Designing a minibinder against a transcriptional regulator

The target is a transcriptional regulator; the sequence shown may be only one domain of it.

Target sequence: MMNNVGKRIEELRKQKGLSRPAFCDDESGLSVRQLARIEKGEFHPTLKTLEHIAEKLEIPAYILMPDYQELPERYKEIKYFLLHHPDYGDKKLQEQKDAYFDEIFEDFYENLPRDEQIMIDCLQAIDQVRAGQNSLYGQGVLENSFDSLVDVEPFHTSTLLKSRLYFLCALMDGLNSGFIKETTQEEIVLLFKKLCHQIEETELEDLYLLRDALFAALCCLELVGEFSYFKMAVDKLNYIMNRTRDFQKKPLILMVEWKYYIQCDFNEANRKYKEAKMVAQIFGNEELITSLDGEWKEDIKKYIQ

Starting binder, 72 residues: SRYERILDRLERKARGFPPEIRHMIEIIVGLNRMARTNPDFQGFKLSEEQLEKLLEFMDELAEEYEAERRRR

The predicted pose of the binder on its target:
Amino acid sequence: MMNNVGKRIEELRKQKGLSRPAFCDDESGLSVRQLARIEKGEFHPTLKTLEHIAEKLEIPAYILMPDYQELPERYKEIKYFLLHHPDYGDKKLQEQKDAYFDEIFEDFYENLPRDEQIMIDCLQAIDQVRAGQNSLYGQGVLENSFDSLVDVEPFHTSTLLKSRLYFLCALMDGLNSGFIKETTQEEIVLLFKKLCHQIEETELEDLYLLRDALFAALCCLELVGEFSYFKMAVDKLNYIMNRTRDFQKKPLILMVEWKYYIQCDFNEANRKYKEAKMVAQIFGNEELITSLDGEWKEDIKKYIQ
Amino acid sequence: SRYERILDRLERKARGFPPEIRHMIEIIVGLNRMARTNPDFQGFKLSEEQLEKLLEFMDELAEEYEAERRRR
Repeated sequence: MMNNVGKRIEELRKQKGLSRPAFCDDESGLSVRQLARIEKGEFHPTLKTLEHIAEKLEIPAYILMPDYQELPERYKEIKYFLLHHPDYGDKKLQEQKDAYFDEIFEDFYENLPRDEQIMIDCLQAIDQVRAGQNSLYGQGVLENSFDSLVDVEPFHTSTLLKSRLYFLCALMDGLNSGFIKETTQEEIVLLFKKLCHQIEETELEDLYLLRDALFAALCCLELVGEFSYFKMAVDKLNYIMNRTRDFQKKPLILMVEWKYYIQCDFNEANRKYKEAKMVAQIFGNEELITSLDGEWKEDIKKYIQ
Repeated sequence: SRYERILDRLERKARGFPPEIRHMIEIIVGLNRMARTNPDFQGFKLSEEQLEKLLEFMDELAEEYEAERRRR
């Protein structure tokens, strides 16, 4: 196998429309001459130089590593399905997801790069935490997740999934104990704000993941009675919906909105509840309608008393 | 067909709704019309029973909008 990292760098740089001088800018991290030698295969770059180049190309550094291999097409198809198809409690879709996880772990997982393994672990952990309604499986995957998330900027696929898992674990712990620790509440608010801040700069394929992380965070904030962010969150979630054209989540956005209005305008809350049911019916989602009815009934009891 | 008549009713009733909701209904009506002749759109197809339930929810919501207008 010939050393083709230089050719790969040249191709990626040209795809961004950058000449060597434009790419190197003031040459503080890499000179034009060094880049030219690297691209021609005449100079063997250090790991630090490859990391700098990857940063300038806005790609993960592993793409430039000598042992990089293209991900299998079948794996990429399954990954796309797992990342982007909501199941909304649909048993057939959940069975399909379970089969896809089985296929990944049997056929691909051992040969995946570490970052892909972490992503698959997070995806499975999200399903396990939701199904088991406890955080134990998620805690094993998260380890020191908040510490690894606090300095992330920007969030991408794996860190968005970690954020969602973090929020879901905090939610399950809070539901089981009846409260969320104040330090954890502060962490939730901090991460929520960081996620909101990057929405307009987030690529389309990651917007779905960012949305789901925001929903998880809002569940945590609802549990602690913190509704001050809900109106702004509705605006952000509608923005994402319009960018993604994924209108199937509109009933959940309307639910966030009714939870805000219950605090201050019951008539508006009631309209949002009825709108949520109608939109869910537009998509033929009868299980969602049942869930919306249940949630509304509980919300009325809690706040109208 | 009865199916077509239900879709026509949905489209007509949607005209009295706020623009975002109207657009969602118009899109699903169009997708269901295409699903009649194009297998690629079968995933969007709603049954007659599901479409009739949608009409019922729309009627309830229209009454809510009217009641709210009278209160103001």

Every structure and every outcome described here comes from computer prediction, and none has been measured in a laboratory.

Problem: Would you please tell me where the K53L variant stands relative to the current lead, here the starting design, in predicted binding to the target?

Solution: Behind the current lead, by prediction. K53 sits on helix 4 of the binder, where it lies against the target's Q281 and forms a salt bridge with the target's E286. With L53 the model no longer settles on a binding pose. A likely reason is that leucine carries no charge to pair with E286. The starting design stays in place.

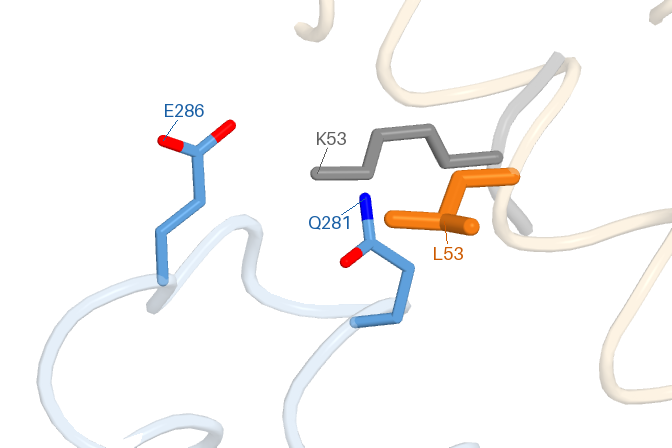
K53L on the binder, with the old side chain in gray, the new one in orange and the target's Q281 and E286 in blue. Throughout, dashed lines are the polar contacts of just the one model drawn; only those that persist from model to model count as bonds in the text.

Problem: My supervisor asked me to check this, so I would be grateful for your help: is the version with E20L + L54K + E64L + E68D predicted to be a better binder than the current lead?

Solution: No, it is predicted to be a much poorer one. In the lead, E20 on helix 2 pairs with the target's K250, while E64 and E68 on helix 4 pair with K274 and R271. L54, also on helix 4, rests against Q281 and I282. The new version has no settled pose. Two substitutions remove acids that face basic target residues and one puts a charge in a greasy spot, which probably hurts, though the round cannot say which matters most. The starting design remains the lead.

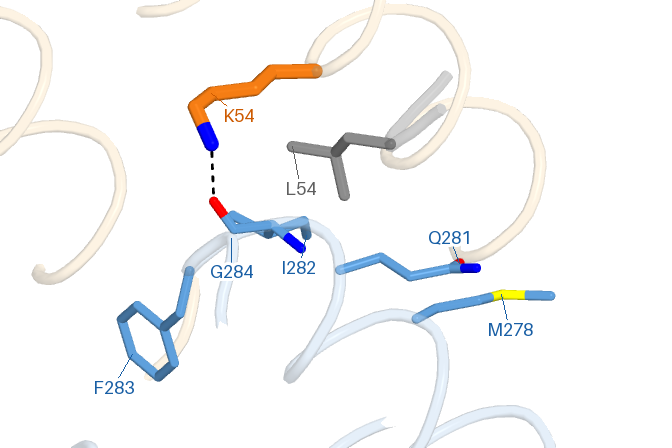
L54K on the binder, with the target's M278, Q281, I282, F283 and G284.

Problem: Is predicted binding better after F57M, or not?

Solution: Better, yes, according to the model. F57 is on helix 4 and touches the target's K277, M278 and Q281. M57 keeps M278 and Q281 but gives up K277, so the gain does not come from a longer list of contacts. One possible reason is that methionine, slimmer and more flexible than phenylalanine, settles more easily against M278. F57M is carried forward.

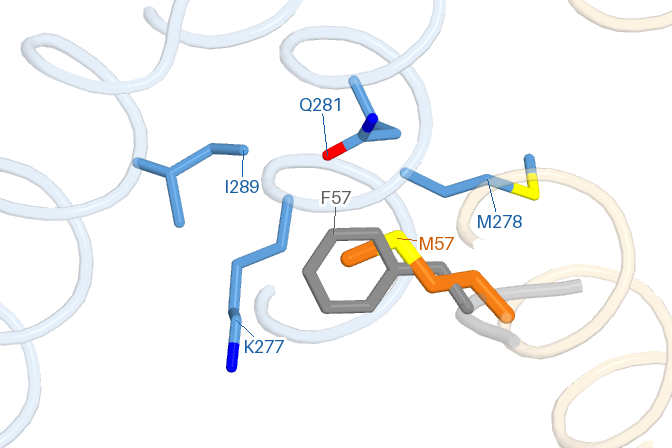
F57M on the binder, with the target's K277, M278, Q281 and I289.

Problem: Where does the T37I variant stand relative to the current lead in predicted binding?

Solution: Level with it, as far as the model can tell. T37 is on helix 2 and has no steady contact with the target, and I37 has none either. Elsewhere E60 gains a contact with the target's K274, with no visible benefit. A residue facing away from the target would be expected to have little direct effect on binding. The substitution is not kept.

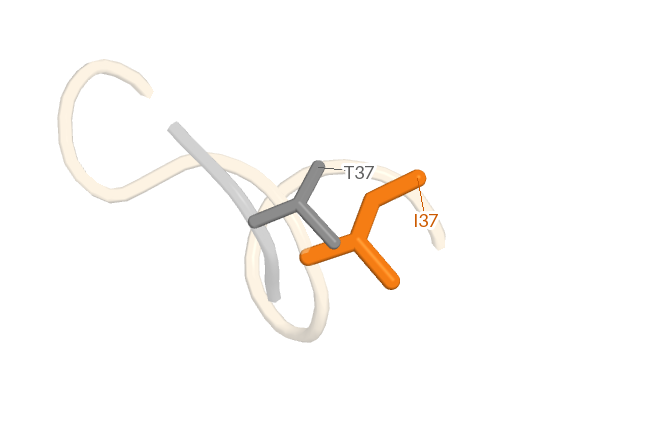
T37I on the binder, with no target residue close enough to be drawn.

Problem: A colleague wants this checked: is the version with M24I + K53E + M57I + E64Y predicted to be a better binder than the current lead?

Solution: No, it is predicted to be far poorer. M24 on helix 2 nestles among the target's F247, K250, V279 and F283. On helix 4, K53 touches Q281, M57 touches M278 and Q281, and E64 pairs with K274. After the four substitutions the model finds no pose it trusts. Losing the acid that faces K274 is a plausible part of the trouble, but the changes came together and cannot be separated. The lead stays as it was.

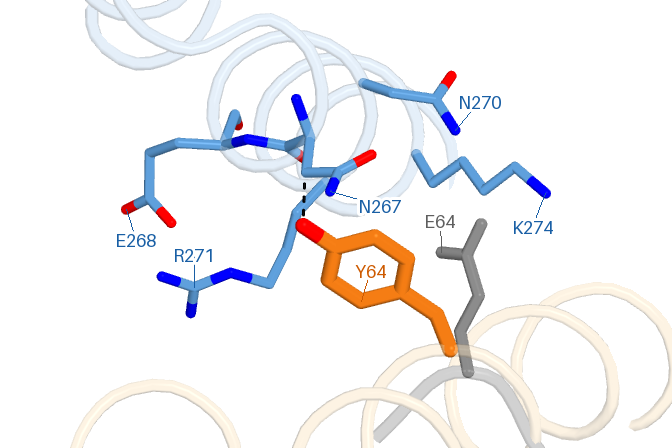
E64Y on the binder, with the target's N267, E268, N270, R271 and K274.

Problem: Does predicted binding improve after Y65L, or not?

Solution: It does not; it is predicted to be far worse. Y65, on helix 4, lies against the target's R271 and hydrogen-bonds to E275. L65 still rests on R271, but the bond to E275 is gone, and nearby L61 loses its contact with K274. New contacts from I28 to F283 and from E64 to K274 do not make up for this. Leucine has no polar group to offer E275, which probably explains much of the drop. Y65 is retained.

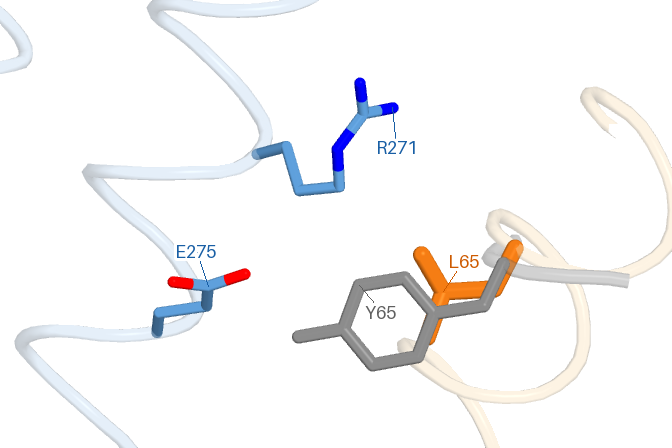
Y65L on the binder, with the target's R271 and E275.

Problem: Where would you place the M24W + L54M + L61Y + E64D variant relative to the current lead in predicted binding?

Solution: Far behind it, by prediction. In the lead, M24 sits among the target's F247, K250, V279 and F283, L54 touches M278, Q281 and I282, L61 covers K274, E275 and M278, and E64 pairs with K274. The new version has no dependable pose. Tryptophan and tyrosine are both bulkier than the residues they replace, so crowding is a reasonable guess, but no single substitution can be blamed. The lead is unchanged.

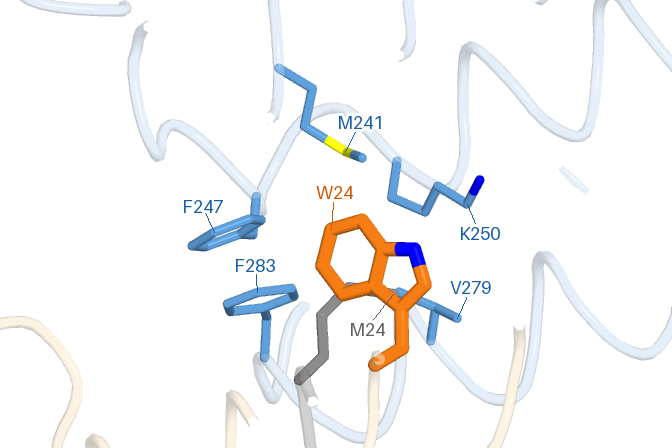
M24W on the binder, with the target's M241, F247, K250, V279 and F283.

Problem: I have been asked to confirm this one: is the version with E20R + T37I + M57I + E63A predicted to be a better binder than the current lead?

Solution: No, a much poorer one in the model's view. The binder is now placed on a different part of the target. E20 had paired with K250; R20 instead pairs with D98 and D102 and lies against F101 and F105. I57 loses the contacts M57 had with M278 and Q281, while positions 37 and 63 touch nothing steadily before or after. An arginine would be expected to avoid basic K250 and favor acids, which fits the move, although four substitutions were made at once. The lead stands.

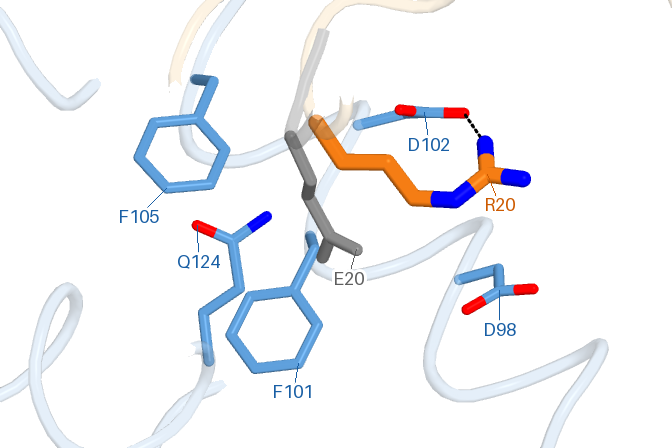
E20R, with the old binder laid onto the new pose and the target's D98, F101, D102, F105 and Q124.

Problem: Is predicted binding better after M58R, or not?

Solution: Not better; it is predicted to be far worse. M58 is on helix 4, and its one steady partner is the target's M278. With R58 the model has no settled pose to offer. A charged arginine is probably a poor match for the greasy side chain of M278. M58 is kept.

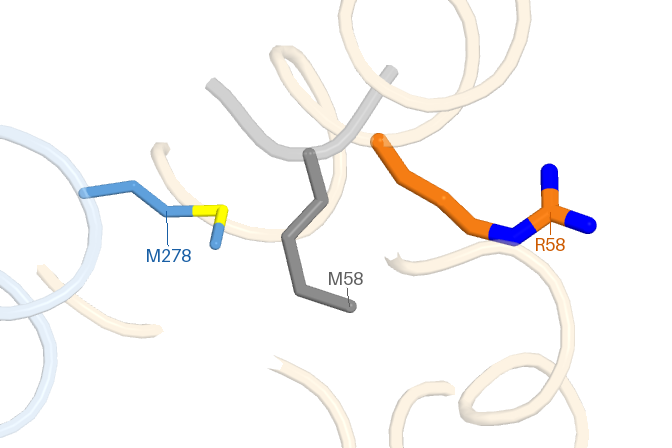
M58R, with the variant laid onto the earlier design's pose and the target's M278.

Problem: Where does the L10I + R15E + E64D + R72Q variant stand relative to the current lead in predicted binding?

Solution: Ahead of it, by prediction. Positions 10 and 15 on helix 1 and position 72 in the end loop have no steady target contact before or after. On helix 4, D64 keeps the salt bridge that E64 made with the target's K274, and E60 now touches K274 too. Keeping an acid at 64 preserves the charge pairing, but the contacts do not show which substitution brings the gain. All four are carried forward.

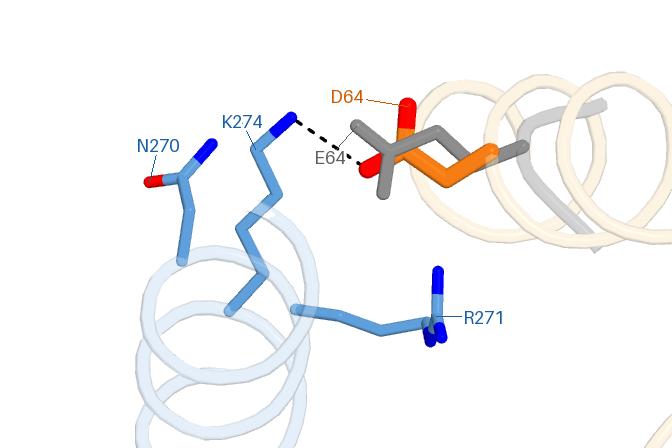
E64D on the binder, with the target's N270, R271 and K274.

Problem: A reviewer would like to know: is the D64K version predicted to be a better binder than the current lead?

Solution: No, it is predicted to be far poorer. D64 forms a salt bridge with the target's K274, whereas K64 only grazes K274 and N270. Two lysines repel each other, and that is the likeliest reason for the fall. D64 remains in the lead.

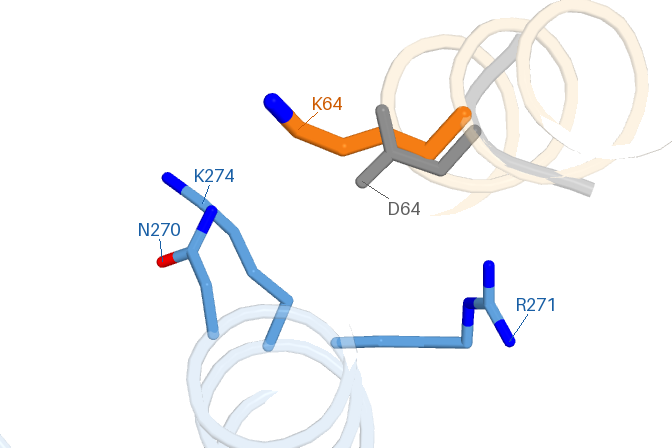
D64K on the binder, with the target's N270, R271 and K274.

Problem: Is predicted binding better after M58E + E60D + D64E + Y65L, or not?

Solution: No; the model rates it far worse. The binder shifts on the target. E58 loses M278, D60 loses its salt bridge with K274, E64 touches K274 without pairing with it, and L65 merely skims R271 and K274. I27, I28 and F44 gain contact with F247, but Q50 and L54 let go of Q281. Y65L was also predicted to be harmful alone, in an earlier lead, so it may contribute here; the other shares are unknown. None of the four is kept.

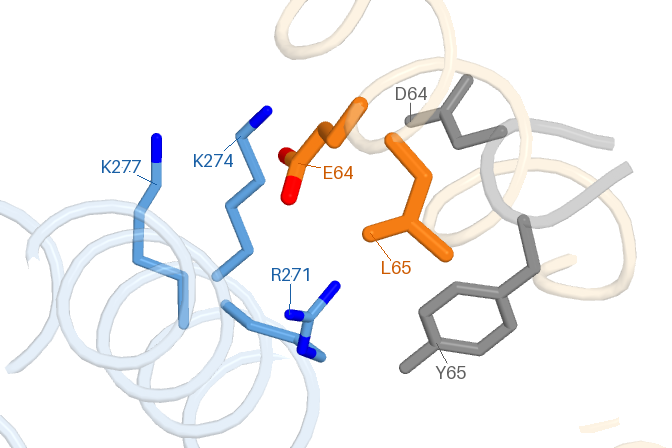
D64E and Y65L, with the old binder laid onto the new pose and the target's R271, K274 and K277.

Problem: Where does the E20R variant, with nothing else altered, stand relative to the current lead in predicted binding?

Solution: Far behind, according to the model. E20 on helix 2 has a salt bridge with the target's K250. R20 leaves the model without a trustworthy pose. Arginine and lysine are both positive, so an attraction has probably become a repulsion. E20 stays.

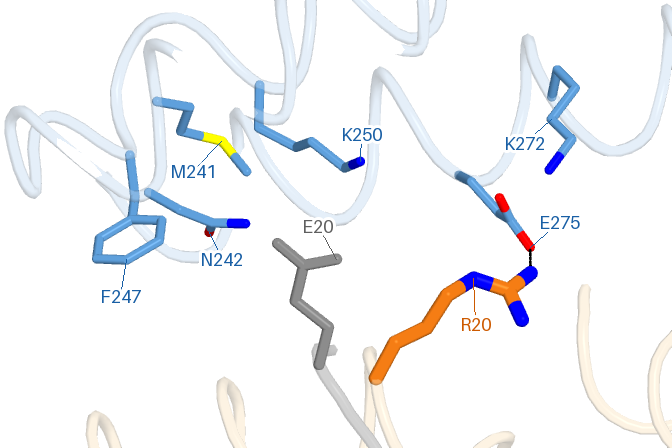
E20R on the binder, with the target's M241, N242, F247, K250, K272 and E275.

Problem: Before I report back, could you tell me: is the I28S version predicted to be a better binder than the current lead?

Solution: Yes, it is the better binder by prediction. I28 on helix 2 leans on the target's I282, while S28 makes only a slight contact there. Nearby, I25 picks up M278 as I21 lets it go. The contacts do not explain the gain, since a greasy contact is traded for almost nothing. At most, they suggest that this spot tolerates a small polar residue. I28S joins the lead.

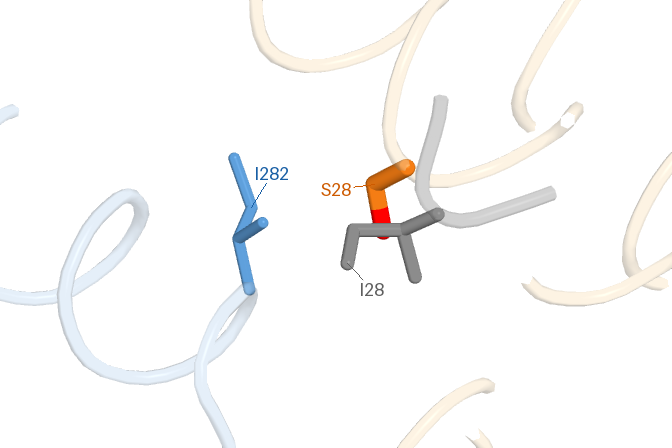
I28S on the binder, with the target's I282.

Problem: Is predicted binding better after G30R + K53R + M57I + D64Y, or not?

Solution: It is not; the prediction is far worse. Several contacts look richer: R53 pairs with the target's E286, and Y64 touches N267, R271 and K274 and hydrogen-bonds to N270. Yet D64's salt bridge with K274 is lost, I57 no longer reaches Q281, and E60 loses K274. R30 touches nothing steadily. The missing acid at 64 may matter more than the added contacts, though the round does not isolate it. The lead is unchanged.

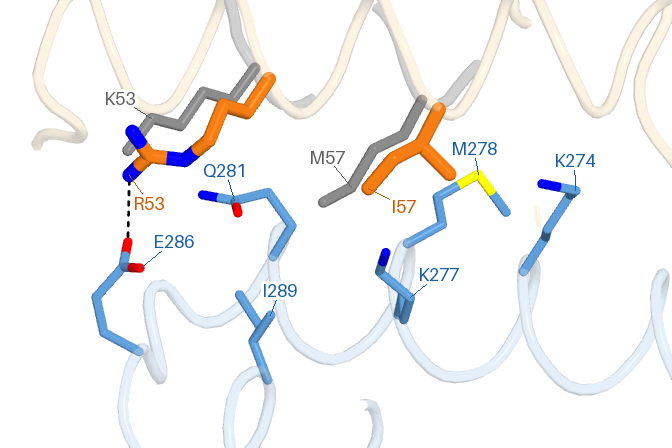
M57I and K53R on the binder, with the target's K274, K277, M278, Q281, E286 and I289.

Problem: Where does the L61F variant stand relative to the current lead in predicted binding?

Solution: Behind it, the model suggests. L61 on helix 4 covers the target's K274, E275 and M278; F61 keeps the last two but drops K274. Y65 also loses both R271 and its hydrogen bond to E275, and I25 loses M278. S28 gains a hydrogen bond to the backbone of I282, which does not compensate. The larger phenylalanine ring probably disturbs its neighbors. L61 is kept.

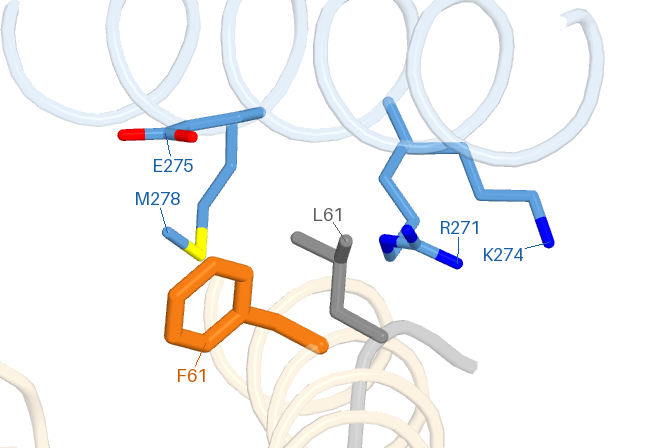
L61F on the binder, with the target's R271, K274, E275 and M278.

Problem: One more check for a cautious supervisor: is the Q50H version predicted to be a better binder than the current lead?

Solution: No, it is predicted to be a poorer one. Q50 on helix 4 bonds to the target's Q281 through its own backbone. H50 keeps that bond, and its side chain adds hydrogen bonds to Q281 and contact with G284. On paper this is a gain, so the contacts do not explain the result. Q50 stays, and the lead from I28S is the best design overall, predicted to bind far better than the starting one.

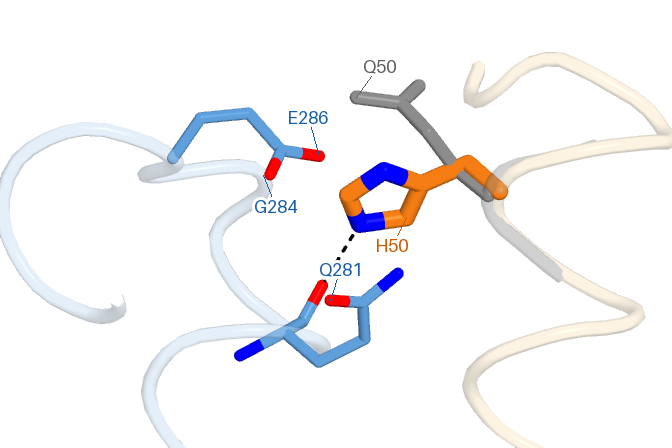
Q50H on the binder, with the target's Q281, G284 and E286.

Final binder: SRYERILDRIERKAEGFPPEIRHMIEISVGLNRMARTNPDFQGFKLSEEQLEKLLEMMDELAEDYEAERRRQ

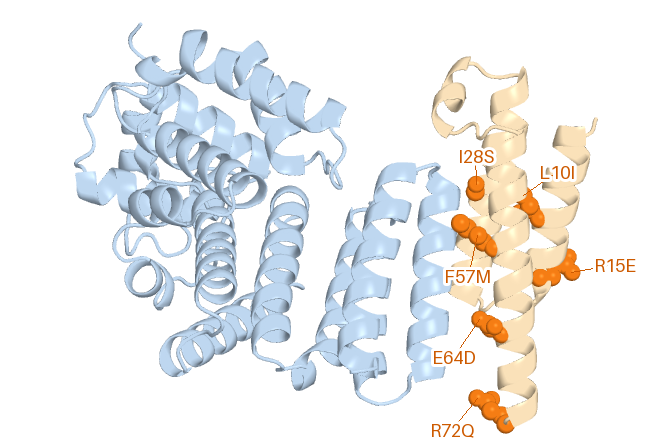
The whole final complex, with the target in pale blue, the binder in pale orange and the side chains that differ from the start as orange spheres.

What does this target want from a binder? The predictions favor acids facing its basic residues: E20 toward K250, D64 and E60 toward K274, and E68 toward R271. A positive charge at 20 or 64 is predicted to be very costly even as a lone substitution. Aspartate and glutamate both pair with K274 from position 64, and which is better remains open.

Around M278 the predictions favor greasy, fairly slim side chains: M57, M58, L61 and L54, with M24 close by against V279 and F283. Arginine at 58 and phenylalanine at 61 both lose ground alone. Isoleucine at 57 appears only in losing combinations, so its own effect is unknown.

Y65 is best left as tyrosine, which reaches both R271 and E275. K53 is better than leucine, but the case against arginine or glutamate there rests on mixed rounds. Q50 is favored over histidine, and serine over isoleucine at 28, for reasons the contacts do not reveal. That is the last lesson: a longer list of contacts does not guarantee a better prediction.